# Designing a minibinder against ApaG

The target is the Co2+/Mg2+ efflux protein ApaG from Alteromonadaceae.

Target sequence: MTLADDIKISVVTQLLENQSVPAENRYAFAYTIHMRNLSHYTVQLRNRYWQITNGNNKTHEVSGAGVVGEEPILEPNGEYTYTSGAVLDTPVGSMQGHFEFEDPTGNMFLVPVPIFSFIKANSVN

Starting binder: MTLEEMLEKMAEDLDKEGIDVMPPVDDDDGEISILFDVKPGEFIKGVKKIMKELKEVIKEYRRQQ

The two are predicted to dock like this:
């Protein structure tokens, strides 16, 4: 049993139709990430890492400190939610990666984010 | 100027406006995937700005081809 097993991540995505320009192959997506700390320890989000893959199987890697300018602290049973964005040149894509958290003793641990999809509904079929 | 250099310059300019753009390294096939963060409460405004600036980058890149 690891501390990472007690940090629950869920993701929902949404195509931003009003901001997308399909005729120019520019598709804007929002992704909303919800985190819940089920452990008995306070932890702090320090870094994120993403692999983003478009509909032509081109994969890019991105990393950075925090999210949306914050390094949120999650107390036991604490929750944190944020929305961020992606622009793809295809109507479908996917993303996966991990967050890096710090425990109360200063040790870092990774919480994986399982692959999730960006989908324009008419393109999936 | 390469597409990667143009995207990095765009990212630097947008960072001054509070939009954190994380452009991927591109290997010359012209495919673009952009991740970005915007401060809470300004998300749609930031998306609109990115879409506008990205359009200009793509136009300039294609002009150079």
């Amino acid at each position: 049993m690891t501390l990472a097993d007690d940090i629950k991540i869920s993701v929902v995505t949404q195509l931003l139709e009003n901001q997308s320009v399909p005729a120019e192959n520019r598709y804007a997506f929002a992704y909303t990430i919800h985190m819940r700390n089920l452990s008995h320890y306070t932890v702090q989000l320090r870094n994120r890492y993403w692999q983003i893959t478009n509909g032509n199987n081109k994969t890019h890697e991105v990393s950075g400190a925090g999210v949306v300018g914050e390094e949120p602290i999650l107390e036991p049973n604490g929750e944190y939610t944020y929305t961020s964005g992606a622009v793809l040149d295809t109507p479908v894509g996917s993303m996966q990666g991990h967050f890096e958290f710090e425990d109360p003793t200063g040790n870092m641990f990774l919480v994986p984010v399982p692959i999730f999809s960006f989908i324009k509904a008419n393109s999936v079929n | 100027m390469t597409l990667e250099e143009m995207l990095e310059k765009m990212a630097e300019d947008l960072d001054k406006e509070g939009i954190d753009v994380m452009p991927p390294v591109d290997d010359d096939d012209g495919e673009i995937s952009i991740l970005f963060d915007v401060k809470p409460g300004e998300f749609i405004k930031g998306v609109k700005k990115i879409m506008k600036e990205l359009k200009e980058v793509i136009k300039e890149y294609r002009r150079q081809q």

All structures and binding outcomes here came from computation, and none was measured.

## The binder's second strand and second helix

Step 1 made two replacements in the binder, L35→Y and K55→Y. L35, on the second strand, lay against the target's W50, I52, V62, A86 and M95, while K55, on the second helix, formed a salt bridge with the target's E24. Predicted binding was much weaker. Y35 gained a hydrogen bond to the target's Y31 but left A86, and Y55 lost the salt bridge. A bulky, polar ring may have suited this greasy patch poorly.

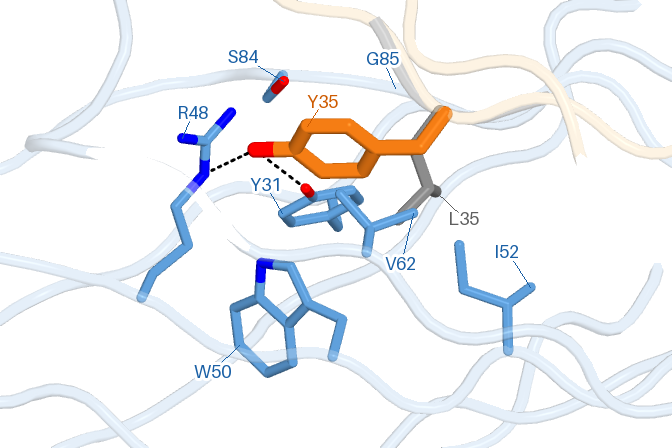
L35→Y beside the target's Y31, W50, I52 and V62, with the old side chain in gray, the new one in orange and target residues in blue. These views use one predicted model apiece and draw its polar contacts as dashes; some don't hold up in repeat predictions, and the text doesn't count them.

Step 2 combined I34→W, F43→L and M51→A. I34 paired its backbone with the target's V87, F43 rested on the target's L16, A30 and T83 to G85, and M51 touched its R26 and V87. The calculation strongly disfavored the variant. No reliable pose emerged, so the cause was unclear, though shrinking two helix side chains could have left hollows.

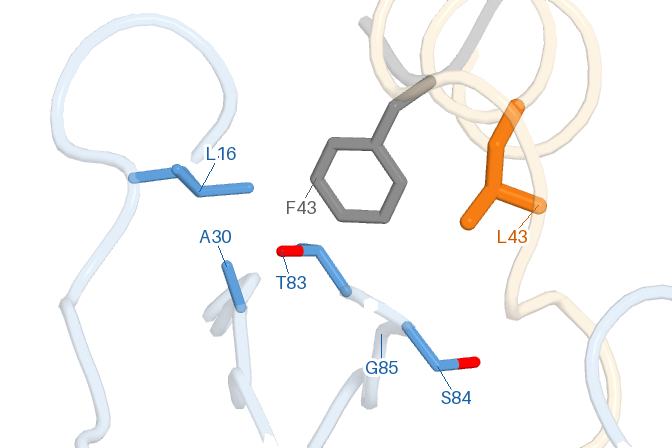
F43→L, laid onto the earlier pose, with the target's L16, A30, T83, S84 and G85.

Step 3 tried I44→V and L54→Y on the helix, where I44 touched the target's Q19 and L54 its R26 and V87. Predicted binding fell sharply, and the binder could not be placed with confidence. Tyrosine may have been too large for the space beside the target's V87.

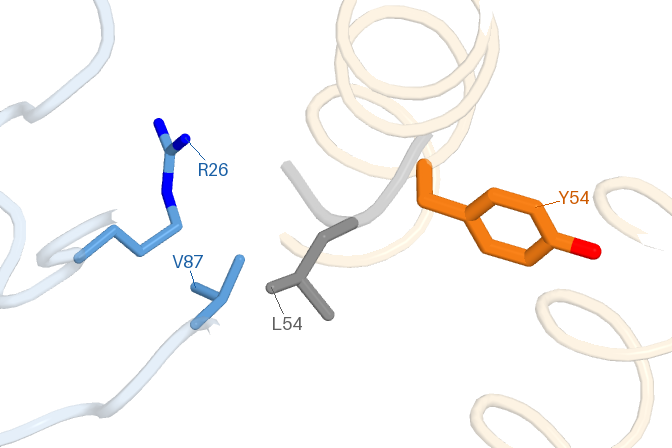
L54→Y, overlaid on the earlier pose, near the target's R26 and V87.

## The strand near the target's N54 and D89

Step 4 brought E31→V, I32→R and L35→F. E31 hydrogen-bonded to the target's N54 and N56 but sat near its like-charged D89. I32 bonded to that aspartate through its backbone, and L35 occupied the greasy patch. The result was much weaker predicted binding. R32 gained a salt bridge with the target's D89, but V31 lost the hydrogen bonds, and F35, like tyrosine, reached the target's Y31 while leaving A86. This hinted that ring size, beyond the hydroxyl, was a problem at 35.

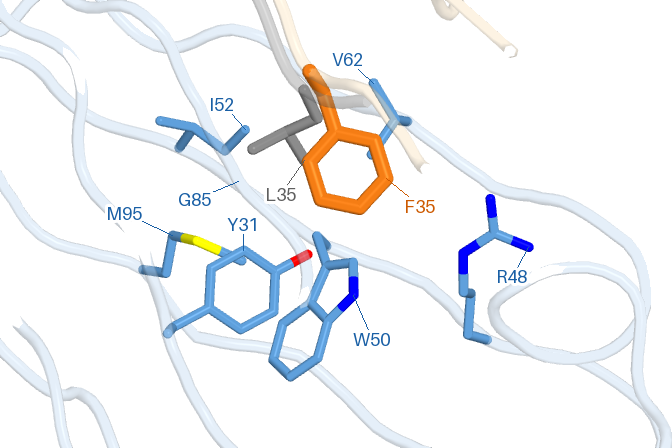
L35→F among the target's Y31, W50, I52, V62 and M95.

Step 5 paired E31→D and I32→L, at the residues facing the target's N54, N56 and D89, with M51→I, which faced its R26 and V87. This set was heavily disfavored by the calculation. L32 kept the backbone bonds, but D31 lost glutamate's hydrogen bonds and lay against the target's D89, possibly repelling it. I51 kept its packing but lost a backbone hydrogen bond to the target's R26.

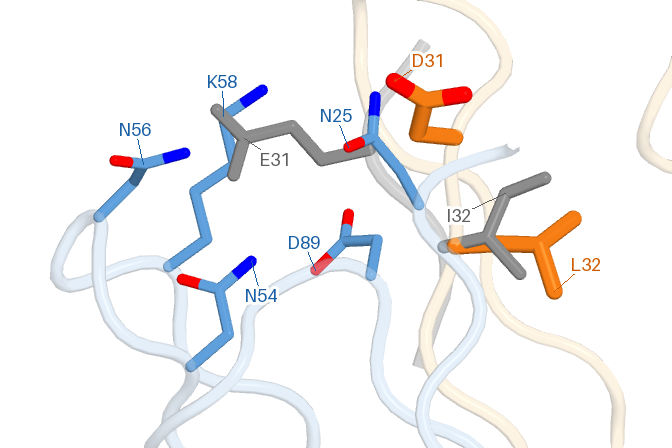
E31→D and I32→L near the target's N54, N56 and D89.

In step 6, E31→N came with L54→Y and K55→D. The old residues supplied, respectively, hydrogen bonds to the target's N54 and N56, packing on its R26 and V87, and a salt bridge to its E24. Binding was predicted to be far weaker. D55 found a salt bridge with the target's R26, but Y54 lost contact with V87 and N31 made neither hydrogen bond. One new charge pair apparently could not offset the losses.

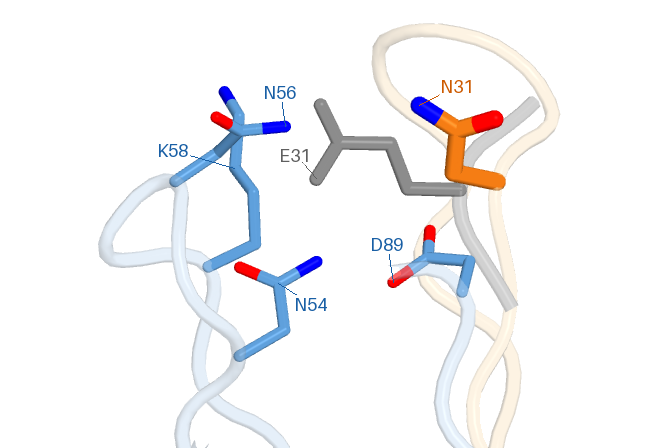
E31→N with the target's N54, N56, K58 and D89.

Step 7 introduced E31→L, F36→L and D37→Y. Besides E31's hydrogen bonds, this involved F36, which lay along the target's G85 to V87, and D37, which bonded to its R48, S84 and the backbone of V68. The calculation went strongly against the variant and gave no trustworthy pose. Removing the acid that paired with the target's R48 was one plausible cost.

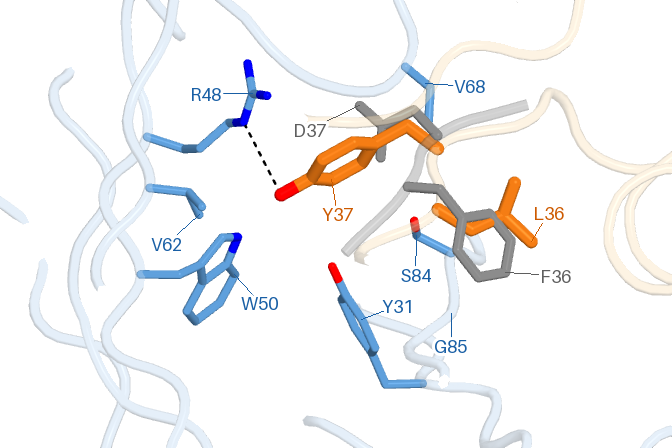
D37→Y and F36→L near the target's R48, V68, S84 and G85.

Step 8 tested E31→R, beside the target's N54, N56 and D89, and L54→R, against its R26 and V87. Predicted binding dropped steeply, with no dependable placement. R31 might have complemented the target's D89, but R54 would have put a positive charge next to the target's R26.

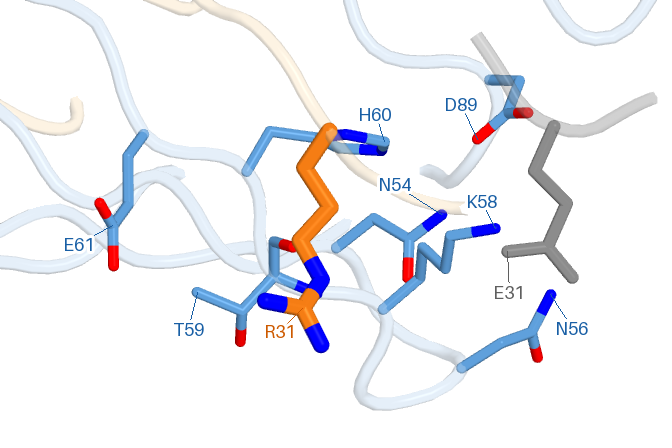
E31→R, set onto the earlier pose, with the target's N54, N56, K58 and D89.

Step 9 made E31→S and S33→M. E31 still bonded to the target's N54 and N56, whereas S33 touched only its I52. Predicted binding was stronger, and this became the running best. M33 stretched across the target's I52, T53, N54, K58, T59 and H60, and S31 touched its K58. Covering more surface probably helped, as may losing the charge near the target's D89, although the two replacements were not separated.

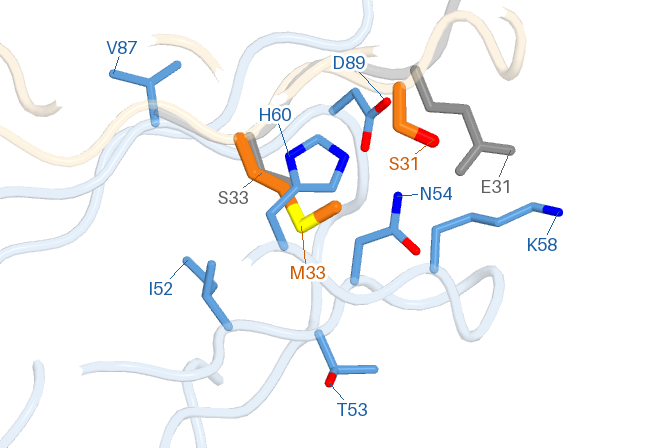
S33→M and E31→S with the target's I52, N54, K58, H60 and D89.

## Around the target's I52 and H60

Step 10, built on that design, tried M33→V and P40→E. M33 spanned the target's surface from I52 to H60, while P40, in a loop, had no lasting target contact. Predicted binding was essentially unchanged, so the running best stayed. V33 touched only the target's I52 and H60, E40 stayed clear, and the binder's D29 gained a salt bridge with the target's K58. Methionine's full reach seemed dispensable.

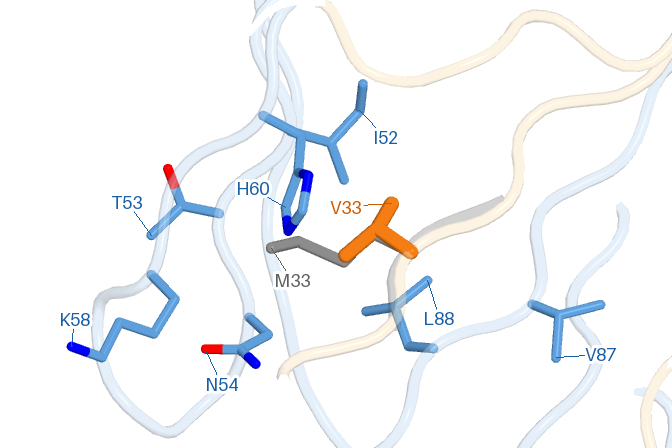
M33→V beside the target's I52, N54, K58 and H60.

Step 11 repeated M33→V, at the same surface, with V47→I and I58→L. V47 touched the target's L16 and Q19, and I58 its R26. This time predicted binding was weaker. V33 and L58 both kept some packing, while I47 traded the target's L16 for A28, and the binder's I44 and L54 lost contacts. Since valine had been tolerated at 33, the helix replacements were the likelier cause.

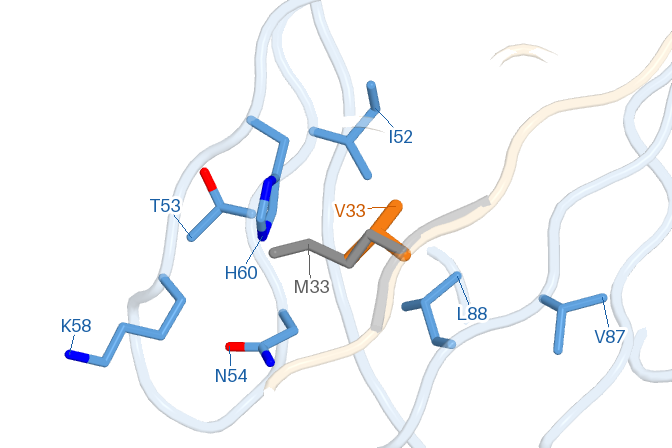
M33→V with the target's I52, K58, H60 and L88.

Step 12 combined V25→N, I32→V and L54→R. V25 only grazed the target's E61, I32 bonded to its D89, and L54 leaned on its R26 and V87. The variant was strongly disfavored by the calculation, and its pose was uncertain. As in step 8, arginine at 54 may have been repelled by the target's R26.

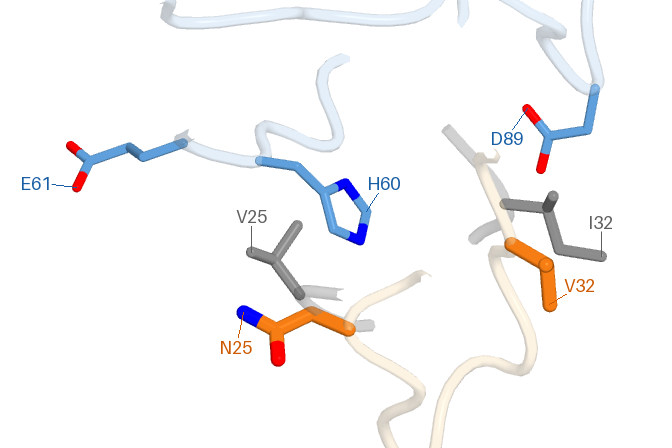
I32→V and V25→N near the target's H60, E61 and D89.

Step 13 made I32→E, M33→A and L35→A, at neighbors that held the target's D89, its I52 and H60, and its W50 patch, respectively. Much weaker binding was predicted. Both alanines scarcely reached the target, and E32 lost the backbone bonds while bringing a like charge close to the target's D89. Lost nonpolar packing and repulsion probably compounded each other.

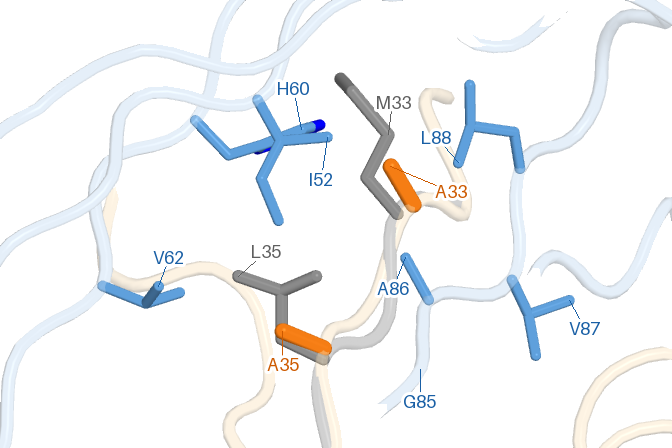
M33→A and L35→A facing the target's I52, H60, V62 and A86.

Step 14 tried I32→M, at the backbone link to the target's D89, and M33→P, over its I52 and H60. Predicted binding weakened greatly. P33 still touched those two residues, much as valine had, but M32 lost the backbone bonds. Proline fits β-strands poorly and may have distorted the pairing next door.

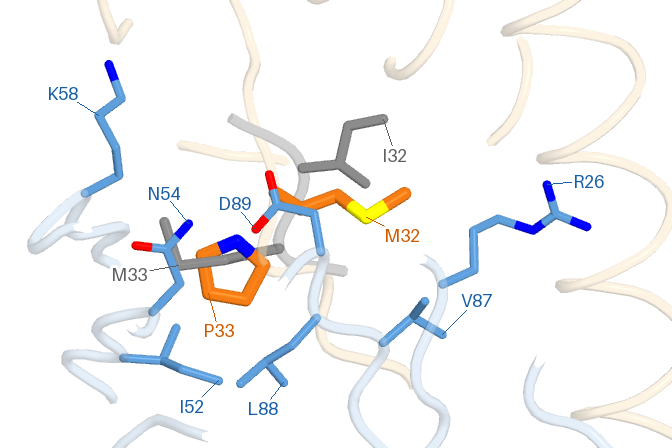
M33→P and I32→M with the target's I52, V87, L88 and D89.

## The helix face and both strands

Step 15 introduced S31→N, F43→Y and M51→D. S31 touched the target's K58, F43 sat over its L16, A30 and T83 to G85, and M51 met its R26 and V87. The calculation disfavored this by a wide margin and found no convincing pose. A hydroxyl at 43 and a charge at 51 could each have been costly to bury.

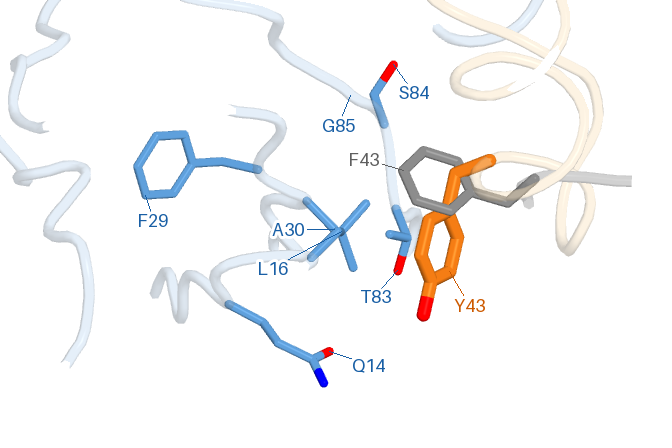
F43→Y near the target's L16, A30, T83, S84 and G85.

Step 16 made P24→T, D37→E and I58→L. P24, on the first strand, had no consistent contact in the running best. D37 bonded to the target's R48, S84 and V68, and I58 touched its R26. The calculation favored this variant, making it the new running best. T24 hydrogen-bonded to the target's H60. E37 kept the bonds to the target's R48 and V68, let go of S84 and reached V67, while L58 only brushed R26. Elsewhere, the binder's D28 paired with the target's K58, and S31 bonded to its N54. The added polar contacts plausibly explained the gain, though no replacement could be credited alone.

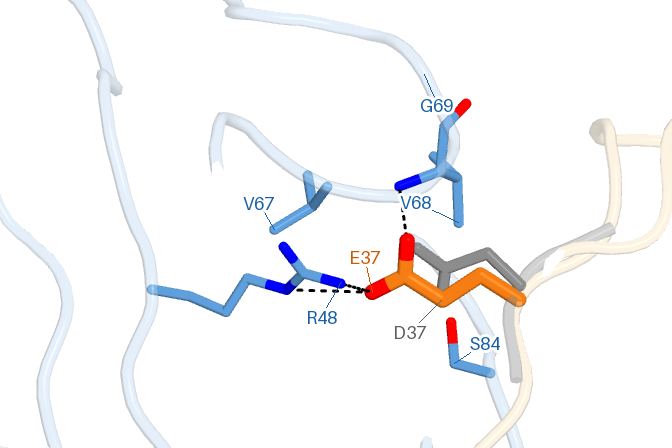
D37→E with the target's R48, V67, V68 and S84.

Step 17 applied I32→V and M33→V to this design. I32 made a backbone hydrogen bond to the target's D89, and M33 covered its I52, N54, K58 to H60, and L88. Predicted binding held about level, and the running best was retained. V32 kept the bond, and V33 kept the target's I52 and H60. Valine's tolerance at 32 suggested that step 12 had suffered from its other replacements.

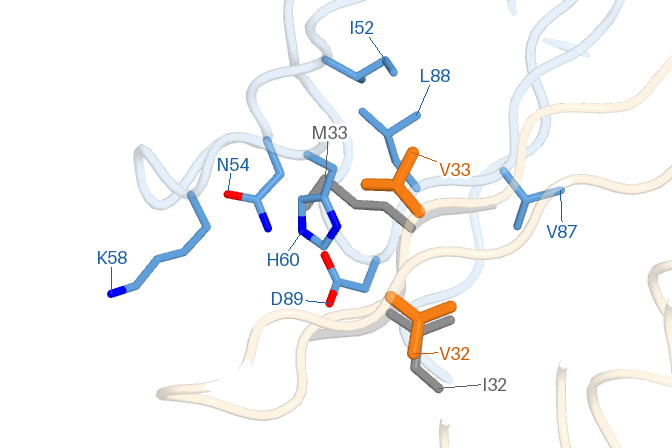
M33→V and I32→V near the target's I52, H60, L88 and D89.

Step 18 combined T24→A, I32→L and M33→I. T24 hydrogen-bonded to the target's H60, I32 to its D89, and M33 lay across the I52 surface. The calculation showed no clear preference, leaving the running best in place. A24 lost its hydrogen bond, L32 regained backbone pairing with the target's D89, and I33 kept most of methionine's contacts. The threonine bond was apparently either minor or compensated.

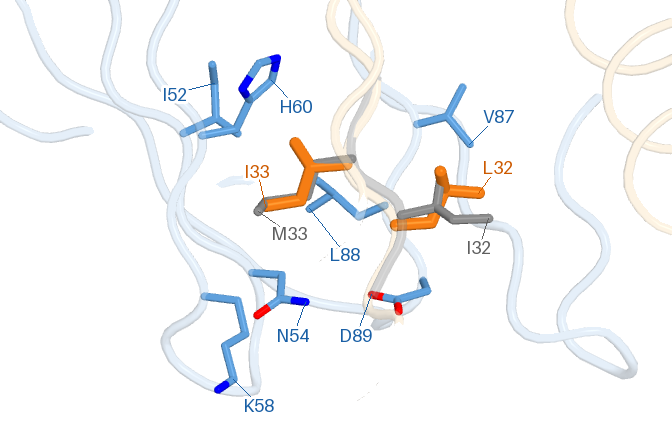
M33→I and I32→L with the target's I52, N54, H60, L88 and D89.

## What ApaG wants from a binder

The best design came from step 16 and carried P24→T, E31→S, S33→M, D37→E and I58→L. Its predicted binding was much stronger than the starting binder's, with a confidently modelled interface.

Final binder: MTLEEMLEKMAEDLDKEGIDVMPTVDDDDGSIMILFEVKPGEFIKGVKKIMKELKEVLKEYRRQQ

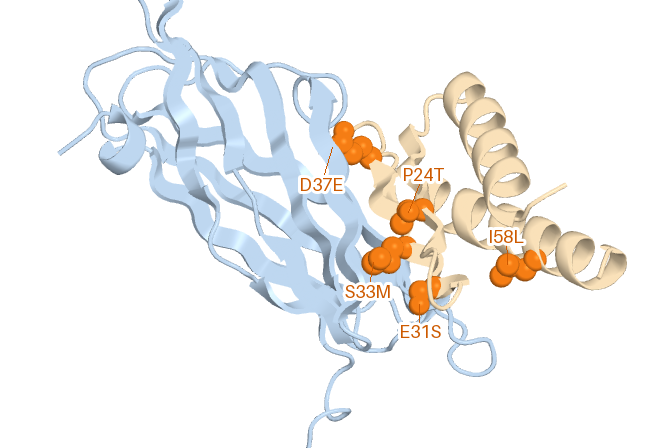
The final complex, with the target in pale blue, the binder in pale orange and side chains that differ from the start as orange spheres.

The predictions favored a binder strand whose backbone at 32, 34 and 36 bonded to the target's D89, V87 and G85. Isoleucine, valine or leucine served at 32. Position 33 suited methionine, isoleucine or valine over the target's I52 and H60, and 35 suited leucine against its W50, V62 and M95. The favored designs had serine at 31 and an acid at 37 for the target's R48. On the helix they kept nonpolar F43, V47, M51 and L54, facing the target's L16, Q19, R26 and V87.

Because replacements always came in groups, the warnings remain inferences. The predictions argued against rings or alanine at 35, proline or alanine at 33, glutamate at 32, tyrosine at 37, and arginine or tyrosine at 54. Every variant that replaced F43 or M51 was also strongly disfavored.